The binder covers a mostly helical face of a Bacillales protein from the 5-bromo-4-chloroindolyl phosphate hydrolysis family. A hydrophobic strip runs along this face and through a short loop, bordered largely by basic side chains.

Target sequence: DYRYVQSQLHHAHTKIRTILKSFINIRSIKDFRQVNDIYRISRSIHTSIKQRPAMFFKVESFFYSHLDNALNLVDSYTRLARMPRKSQDEKLKLEQTRITLDEIKRTLIAGLKRLNEEDYERLDVEIELNRLEQQRRHNN

Starting minibinder, 63 residues: DLEREFERVIDEVRREMDEEDEDDGDDPEAAEEREERALDRLERAIPRLWRRARREERRARRR

This is the structural model for those sequences.
Amino acid sequence: DYRYVQSQLHHAHTKIRTILKSFINIRSIKDFRQVNDIYRISRSIHTSIKQRPAMFFKVESFFYSHLDNALNLVDSYTRLARMPRKSQDEKLKLEQTRITLDEIKRTLIAGLKRLNEEDYERLDVEIELNRLEQQRRHNN
Amino acid sequence: DLEREFERVIDEVRREMDEEDEDDGDDPEAAEEREERALDRLERAIPRLWRRARREERRARRR
């Protein structure tokens, strides 16, 4: 339903703006790159669905789950990572969180790739049509 | 030097947001608009900071 997808886009926009806000807590270039990757990919998925709402079903899990996971972990990680005088256990937990954030990034990338499949499938068809056209000319 | 510019931008945005928190009782619409402007400034700065970070990473690898 068009109206339902528009509602989901609105909620996702707010969540993506919250991820943007978390940048104020970042204190290292490494963390900046990680959060920025998640931010950019999330925006790309959002923009793609805004332009092509019919494709929502390909990335429903982004709207229902993955964006929330990303938001919560990014928020917690950046707030805790800036704290001074962290114990060794706290540092290990933060490193584990960074690993989980990389997993979330890969999941988001997979979602974006699913949205781009139509464009790649169209390209494959164009390439095959050109190959068949070349074969026809050769036989003639 | 990249870290210093990064910290400067982040600190400026954070100060603008903290000012809104201190003034929340005055006008909620003004506070929301100030936060949105601060986030827009941050959003515009991110691509520049990202490009510089990549350049410095490539230089370190070529050493």

The structures are computational predictions, and every outcome is calculated from their interfaces rather than measured.

The target's strip comprises Leu20, Phe23, Ile24, Ile26, Ile29 and Phe32. The binder meets it with Leu2, Phe6, Ile10 and Met17 on helix 1, and Leu39, Leu42, Ile46, Trp50 and Ala53 on helix 2. Acidic residues on helix 2 pair with the basic border. Each step modifies the incumbent, the best design so far, and swaps always name binder positions.

## Step 1: E36Y+L42Q

Against the starting design, E36Y+L42Q gives weaker predicted binding. Glu36 forms a salt bridge with target Arg17, whereas the tyrosine lies against target His46 in an altered pose. Binder Leu42 touches target Leu20 and Phe23, but the glutamine keeps only Leu20. Either the lost charge or the added polarity could be responsible, and neither swap is kept.

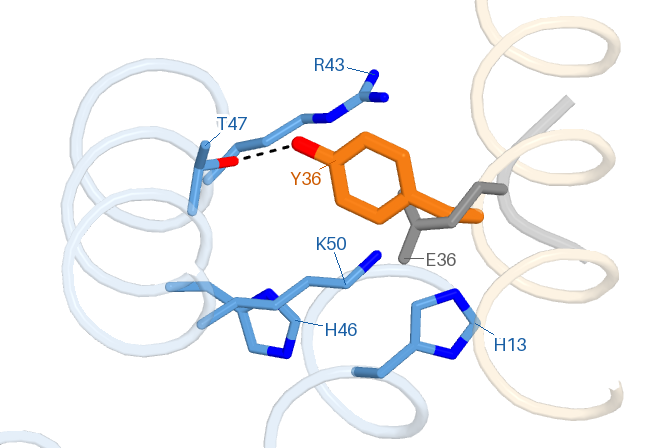
E36Y, with the old binder overlaid on the new pose, shows the old side chain in gray, the new in orange, and target residues including Arg43, His46 and Lys50 in blue. These views use one predicted model apiece and draw its polar contacts as dashes; the text counts only contacts that most of the models share.

## Step 2: M17F

Applied to the starting design, M17F yields a binder predicted to be about equivalent. On helix 1, the methionine rests on target Ile24, and the ring keeps that contact while also reaching target Lys21. The extra reach brings no evident benefit, so Met17 stays.

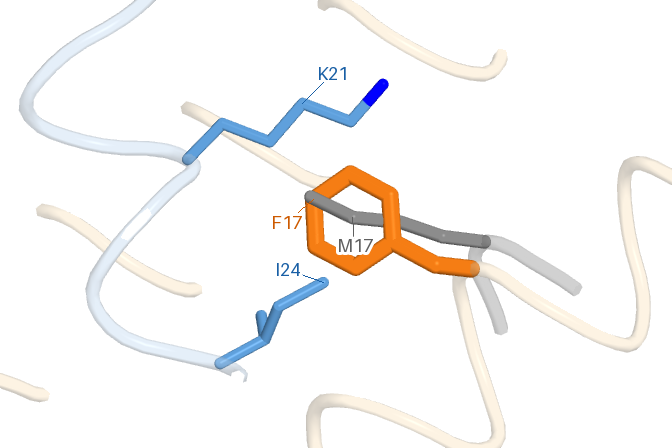
M17F beside target Lys21 and Ile24.

## Step 3: E36Y+E43F

Compared with the incumbent, E36Y+E43F is predicted to reduce affinity sharply. Both glutamates pair with target Arg17, and Glu43 also bridges to target Arg43, hydrogen-bonds to Tyr39 and leans on Leu20. The variant cannot be placed reliably, so its contacts are unknown. Stripping acids from beside a basic patch is a plausible cause, and the pair is dropped.

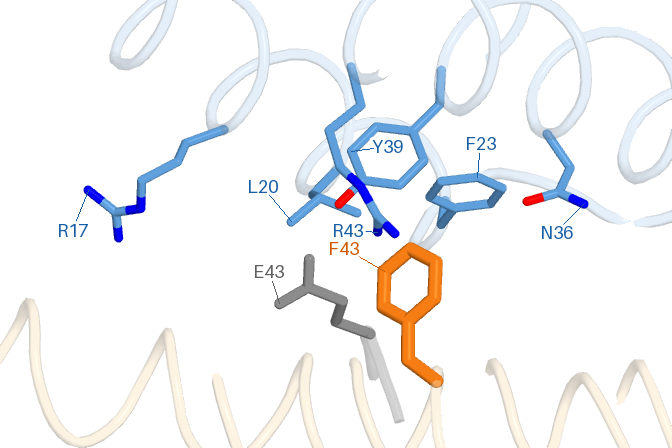
E43F with target residues including Arg17, Leu20, Tyr39 and Arg43.

## Step 4: L42F+I46S

In the model, L42F+I46S looks like a far worse binder than the incumbent. Leu42 and Ile46, a turn apart on helix 2, together cover target Leu20, Phe23 and Phe32. No trustworthy pose emerges for the variant. The ring may crowd the strip, or the serine may leave it exposed. The starting design stands.

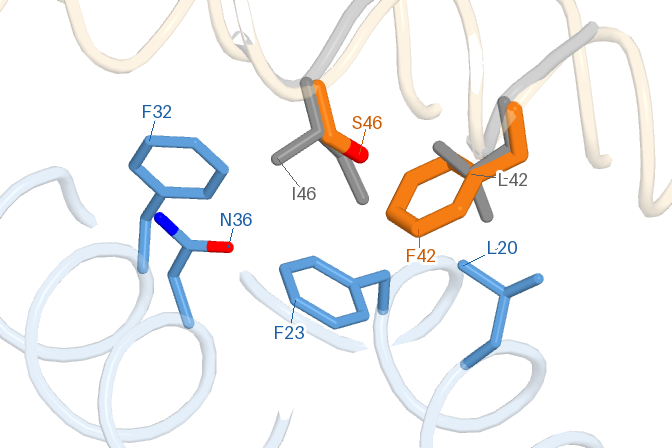
L42F+I46S superimposed on the earlier pose, with target Leu20, Phe23, Phe32 and Asn36.

## Step 5: W50E+A53I

W50E+A53I versus the incumbent: stronger predicted binding. Trp50 lies against target Phe32 and Arg33, while the glutamate instead hydrogen-bonds to target Asn36 and pairs with Arg40. At position 53, alanine reaches only target Ile29, and isoleucine extends to Phe32 as well. An acid thus faces the basic border while Phe32 stays covered, though the contributions cannot be separated. Both swaps carry forward.

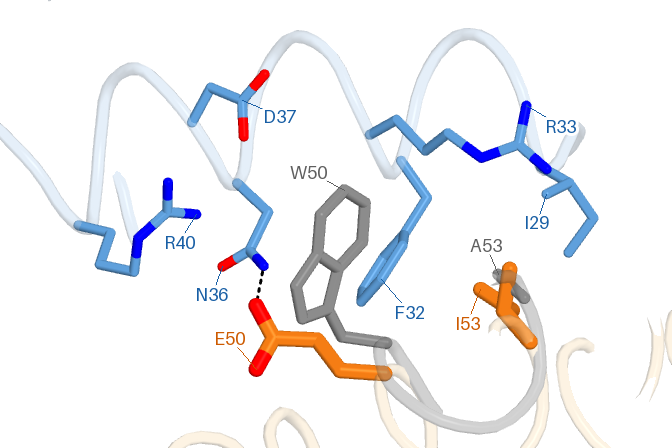
W50E+A53I among target residues including Ile29, Phe32, Asn36 and Arg40.

## Step 6: D11L+L39K

Introducing D11L+L39K yields a looser modelled binder than the new incumbent. Asp11 has a salt bridge to target Arg27, and leucine finds no lasting contact there. Leu39 sits on target Leu20 and Lys21; the lysine leaves Leu20 and lies by Arg17 and Lys21, where repulsion seems likely. Binder Leu42 also loses target Phe23, and binder Glu43 its hydrogen bond to Tyr39. Both swaps are discarded.

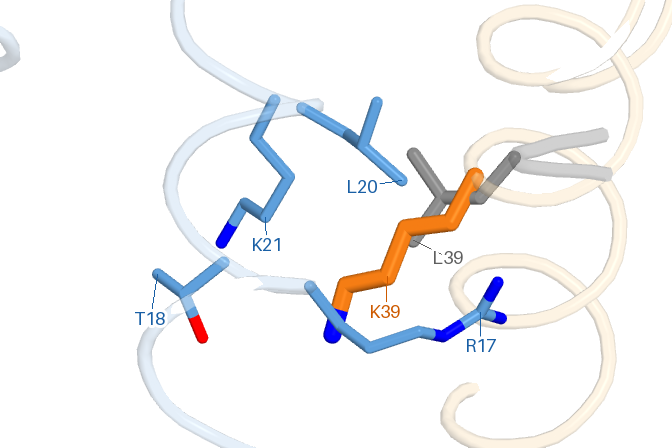
L39K near target Arg17, Thr18, Leu20 and Lys21.

## Step 7: F6W

Relative to the incumbent, F6W is predicted to enhance affinity. Phe6 nestles by the target's loop, touching Ile26, Arg27, Ile29 and Phe32. Tryptophan contacts target Phe23 and Phe32 and hydrogen-bonds to the Ile26 backbone. That bond, which a phenyl ring cannot donate, may explain the gain, even though binder Met17 slips off target Lys21. Trp6 is adopted.

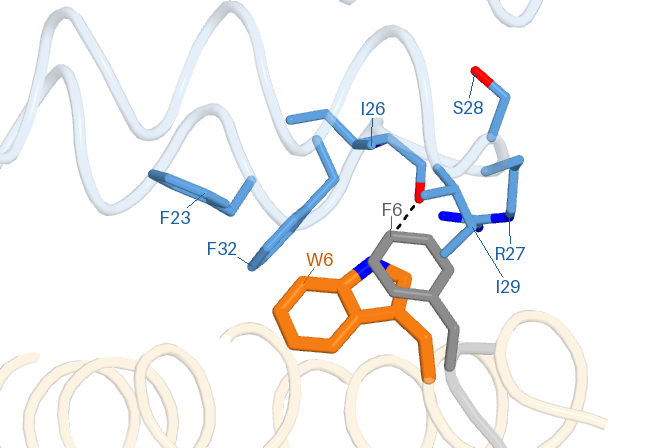
F6W with target Phe23, Phe32 and the stretch from Ile26 to Ile29.

## Step 8: E3R+I46V

The E3R+I46V variant looks, by prediction, like a worse binder than the incumbent. Glu3, early in helix 1, touches target Ile29 and hydrogen-bonds to its backbone, whereas arginine settles on no partner. Valine retains Ile46's contacts with target Phe23 and Phe32, and binder Glu50 now touches Phe32 too. The visible loss is at position 3, but the smaller valine may also matter. Neither is retained.

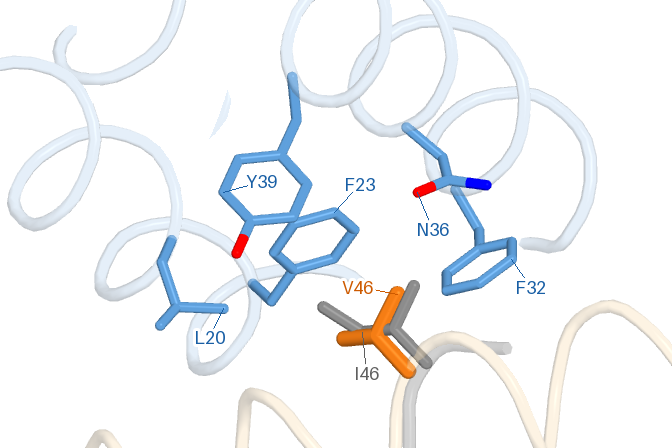
I46V facing target residues including Phe23 and Phe32.

## Step 9: W6M+E7I

Set against the incumbent, W6M+E7I is computed to bind more strongly. Methionine gives up the indole's hydrogen bond and its contact with target Phe23, but lies along Ile26, Arg27, Ser28, Ile29 and Phe32, perhaps because a flexible chain can follow the loop. Ile7 rests on target Arg27, as Glu7 does before the swap. Nearby, binder Ile10 gains target Ile26, and binder Asp11 forms a salt bridge with Arg27. Both swaps go forward, with the credit undivided.

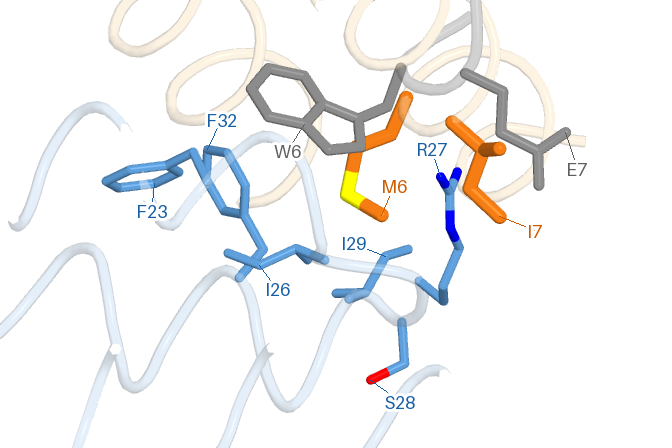
W6M+E7I along target Ile26, Arg27, Ser28 and Ile29.

## Step 10: R14W+D40E

On this incumbent, R14W+D40E yields a looser predicted binder. Arg14 sits close to the like charges of target Arg27 and Arg82, yet it hydrogen-bonds to Asn25 and the Ile24 backbone. Tryptophan keeps only the nonpolar contact with Ile24. Asp40's salt bridge to target Arg17 dwindles to a glancing touch with glutamate, and helix 1 loses contacts with target Ile26. Lost polar bonds may outweigh any relief of repulsion, and the pair is rejected.

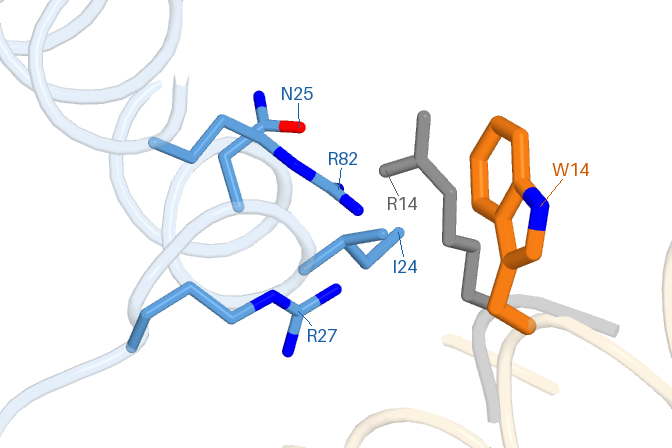
R14W amid target Ile24, Asn25, Arg27 and Arg82.

## Step 11: L2V+M17F

L2V+M17F is predicted to preserve the incumbent's affinity. Position 2 still touches target Ile29, and position 17 still covers target Lys21 and Ile24. Binder Glu35 and Glu57 lose packing against target Lys21 and Arg33, respectively, at no apparent cost. The incumbent is unchanged.

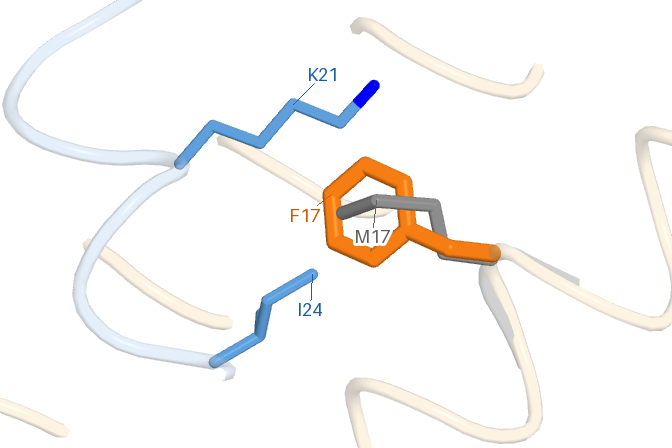
M17F alongside target Lys21 and Ile24.

## Step 12: E3R+I10L

As modelled, E3R+I10L looks like neither a better nor a worse binder than the incumbent. Arginine trades Glu3's contacts with target Ser28 and Ile29 for a hydrogen bond to the Arg27 backbone. Leucine at position 10 keeps target Ile26 and exchanges Ile24 for Phe23. These may be roughly even trades, and neither is taken up.

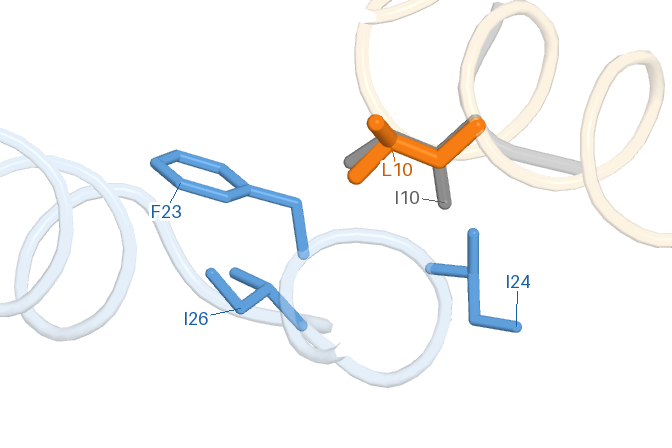
I10L with target Phe23, Ile24 and Ile26.

## Step 13: L42N

L42N versus the incumbent: far weaker computed binding. Asparagine hydrogen-bonds to the backbone of target Leu20 but forfeits leucine's packing against Leu20 and Phe23. Farther off, binder Met6 loses target Ile26. This lone swap suggests that a short amide cannot replace nonpolar cover on the strip, even when it finds a bonding partner. Leu42 remains.

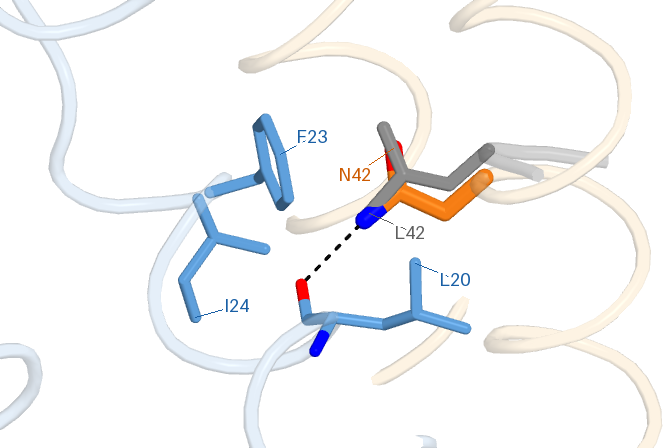
L42N opposite target Leu20, Phe23 and Ile24.

## Step 14: L2V

By itself, L2V yields a binder expected to match the incumbent. The shorter side chain still reaches target Ile29, so the tip of helix 1 appears to tolerate trimming. Binder Glu57 again loses its packing against target Arg33, without evident penalty. Leu2 is kept.

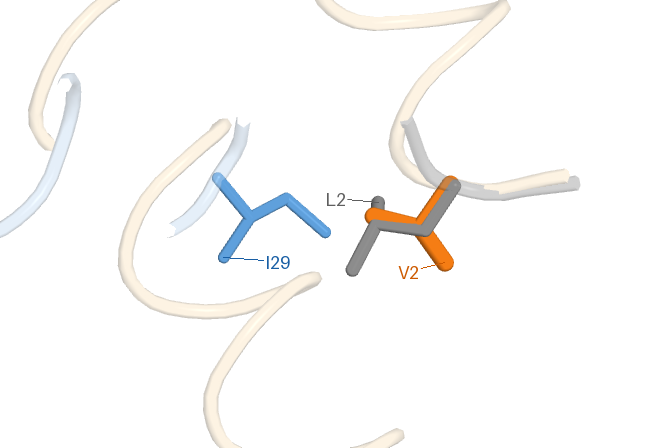
L2V next to target Ile29.

## Step 15: L42Q+I53L

Compared with the incumbent, L42Q+I53L is predicted to reduce affinity. Gln42 still touches target Leu20 and Phe23, and Leu53 still touches target Ile29 and Phe32, so the contacts do not explain the decline. A cost for burying an amide would agree with L42N, although the altered branching at position 53 could contribute. Both swaps are set aside.

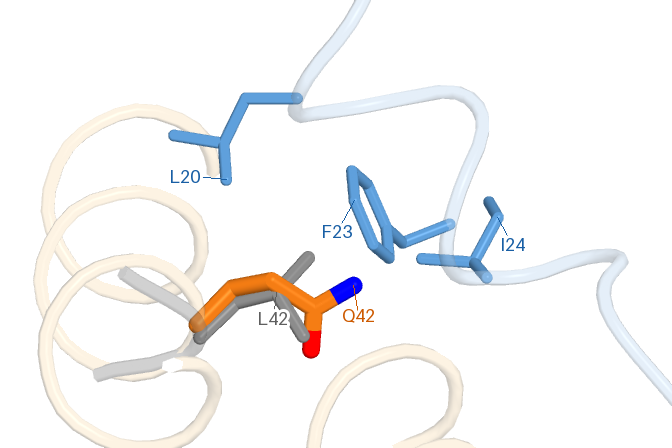
L42Q by target Leu20, Phe23 and Ile24.

## Step 16: E3R+I46V

On the present incumbent, E3R+I46V looks neither better nor worse in predicted binding. Valine again holds target Phe23 and Phe32. Arginine loses Glu3's hydrogen bond to target Ile29 but, unlike in step 8, stays against that residue and bonds to the Arg27 backbone. The neighbouring Met6 and Ile7, acquired since then, may account for the milder outcome. The incumbent stands.

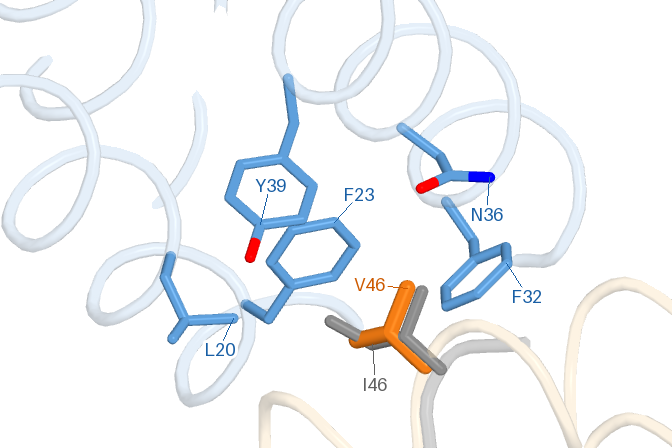
I46V with target Leu20, Phe23, Phe32, Asn36 and Tyr39.

## Step 17: M17F+I46V

Against the incumbent, M17F+I46V gives equivalent predicted binding. Each position keeps its target partners: Lys21 and Ile24 for 17, Phe23 and Phe32 for 46. Surrounding shifts may cancel, as binder Glu50 gains target Phe32 while binder Glu43 loses its hydrogen bond to target Tyr39. Neither swap is adopted.

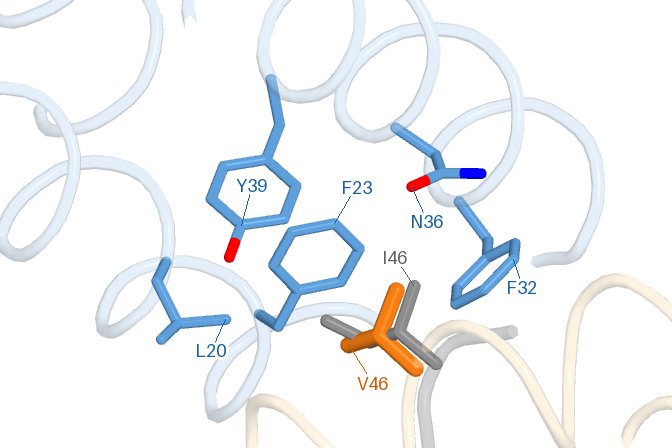
I46V near target residues including Phe23, Phe32 and Tyr39.

## What this target wants

The best design is the incumbent from step 9, which carries F6M+E7I+W50E+A53I relative to the start. It is predicted to bind far better than the starting design, with a confidently modelled interface.

Final sequence: DLEREMIRVIDEVRREMDEEDEDDGDDPEAAEEREERALDRLERAIPRLERRIRREERRARRR

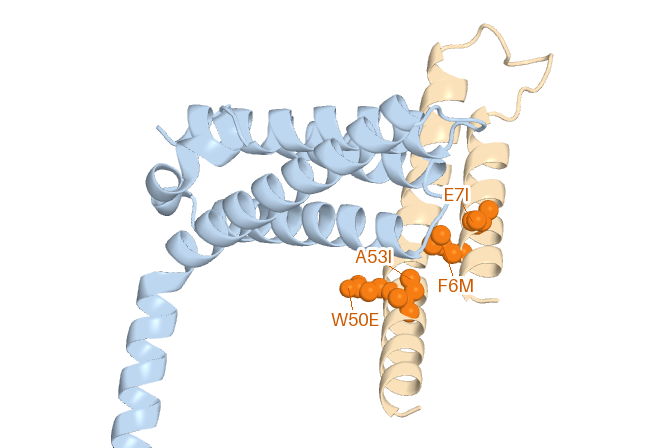
The final complex, with the target pale blue, the binder pale orange, and the side chains changed by F6M+E7I+W50E+A53I as orange spheres.

The predictions favor nonpolar cover over the target's strip. Binder Leu42 on target Leu20 and Phe23 is the clearest case, flanked on helix 2 by Leu39 and a branched aliphatic residue at 46. Ile53, over target Ile29 and Phe32, is favored together with Glu50 facing target Asn36 and Arg40. At the loop, position 6 does better with tryptophan than phenylalanine, and better again with methionine accompanied by Ile7. Binder positions 2, 10 and 17 accept the hydrophobic alternatives tried, without gain.

Around the strip, the predictions favor keeping binder acids at 11, 36, 40 and 43 opposite target arginines, along with the hydrogen bonds of binder Arg14, although that evidence comes from paired swaps. They argue most directly against a polar residue at 42, and more tentatively against lysine at 39, phenylalanine at 42 with serine at 46, or aromatic rings in place of the salt-bridging glutamates.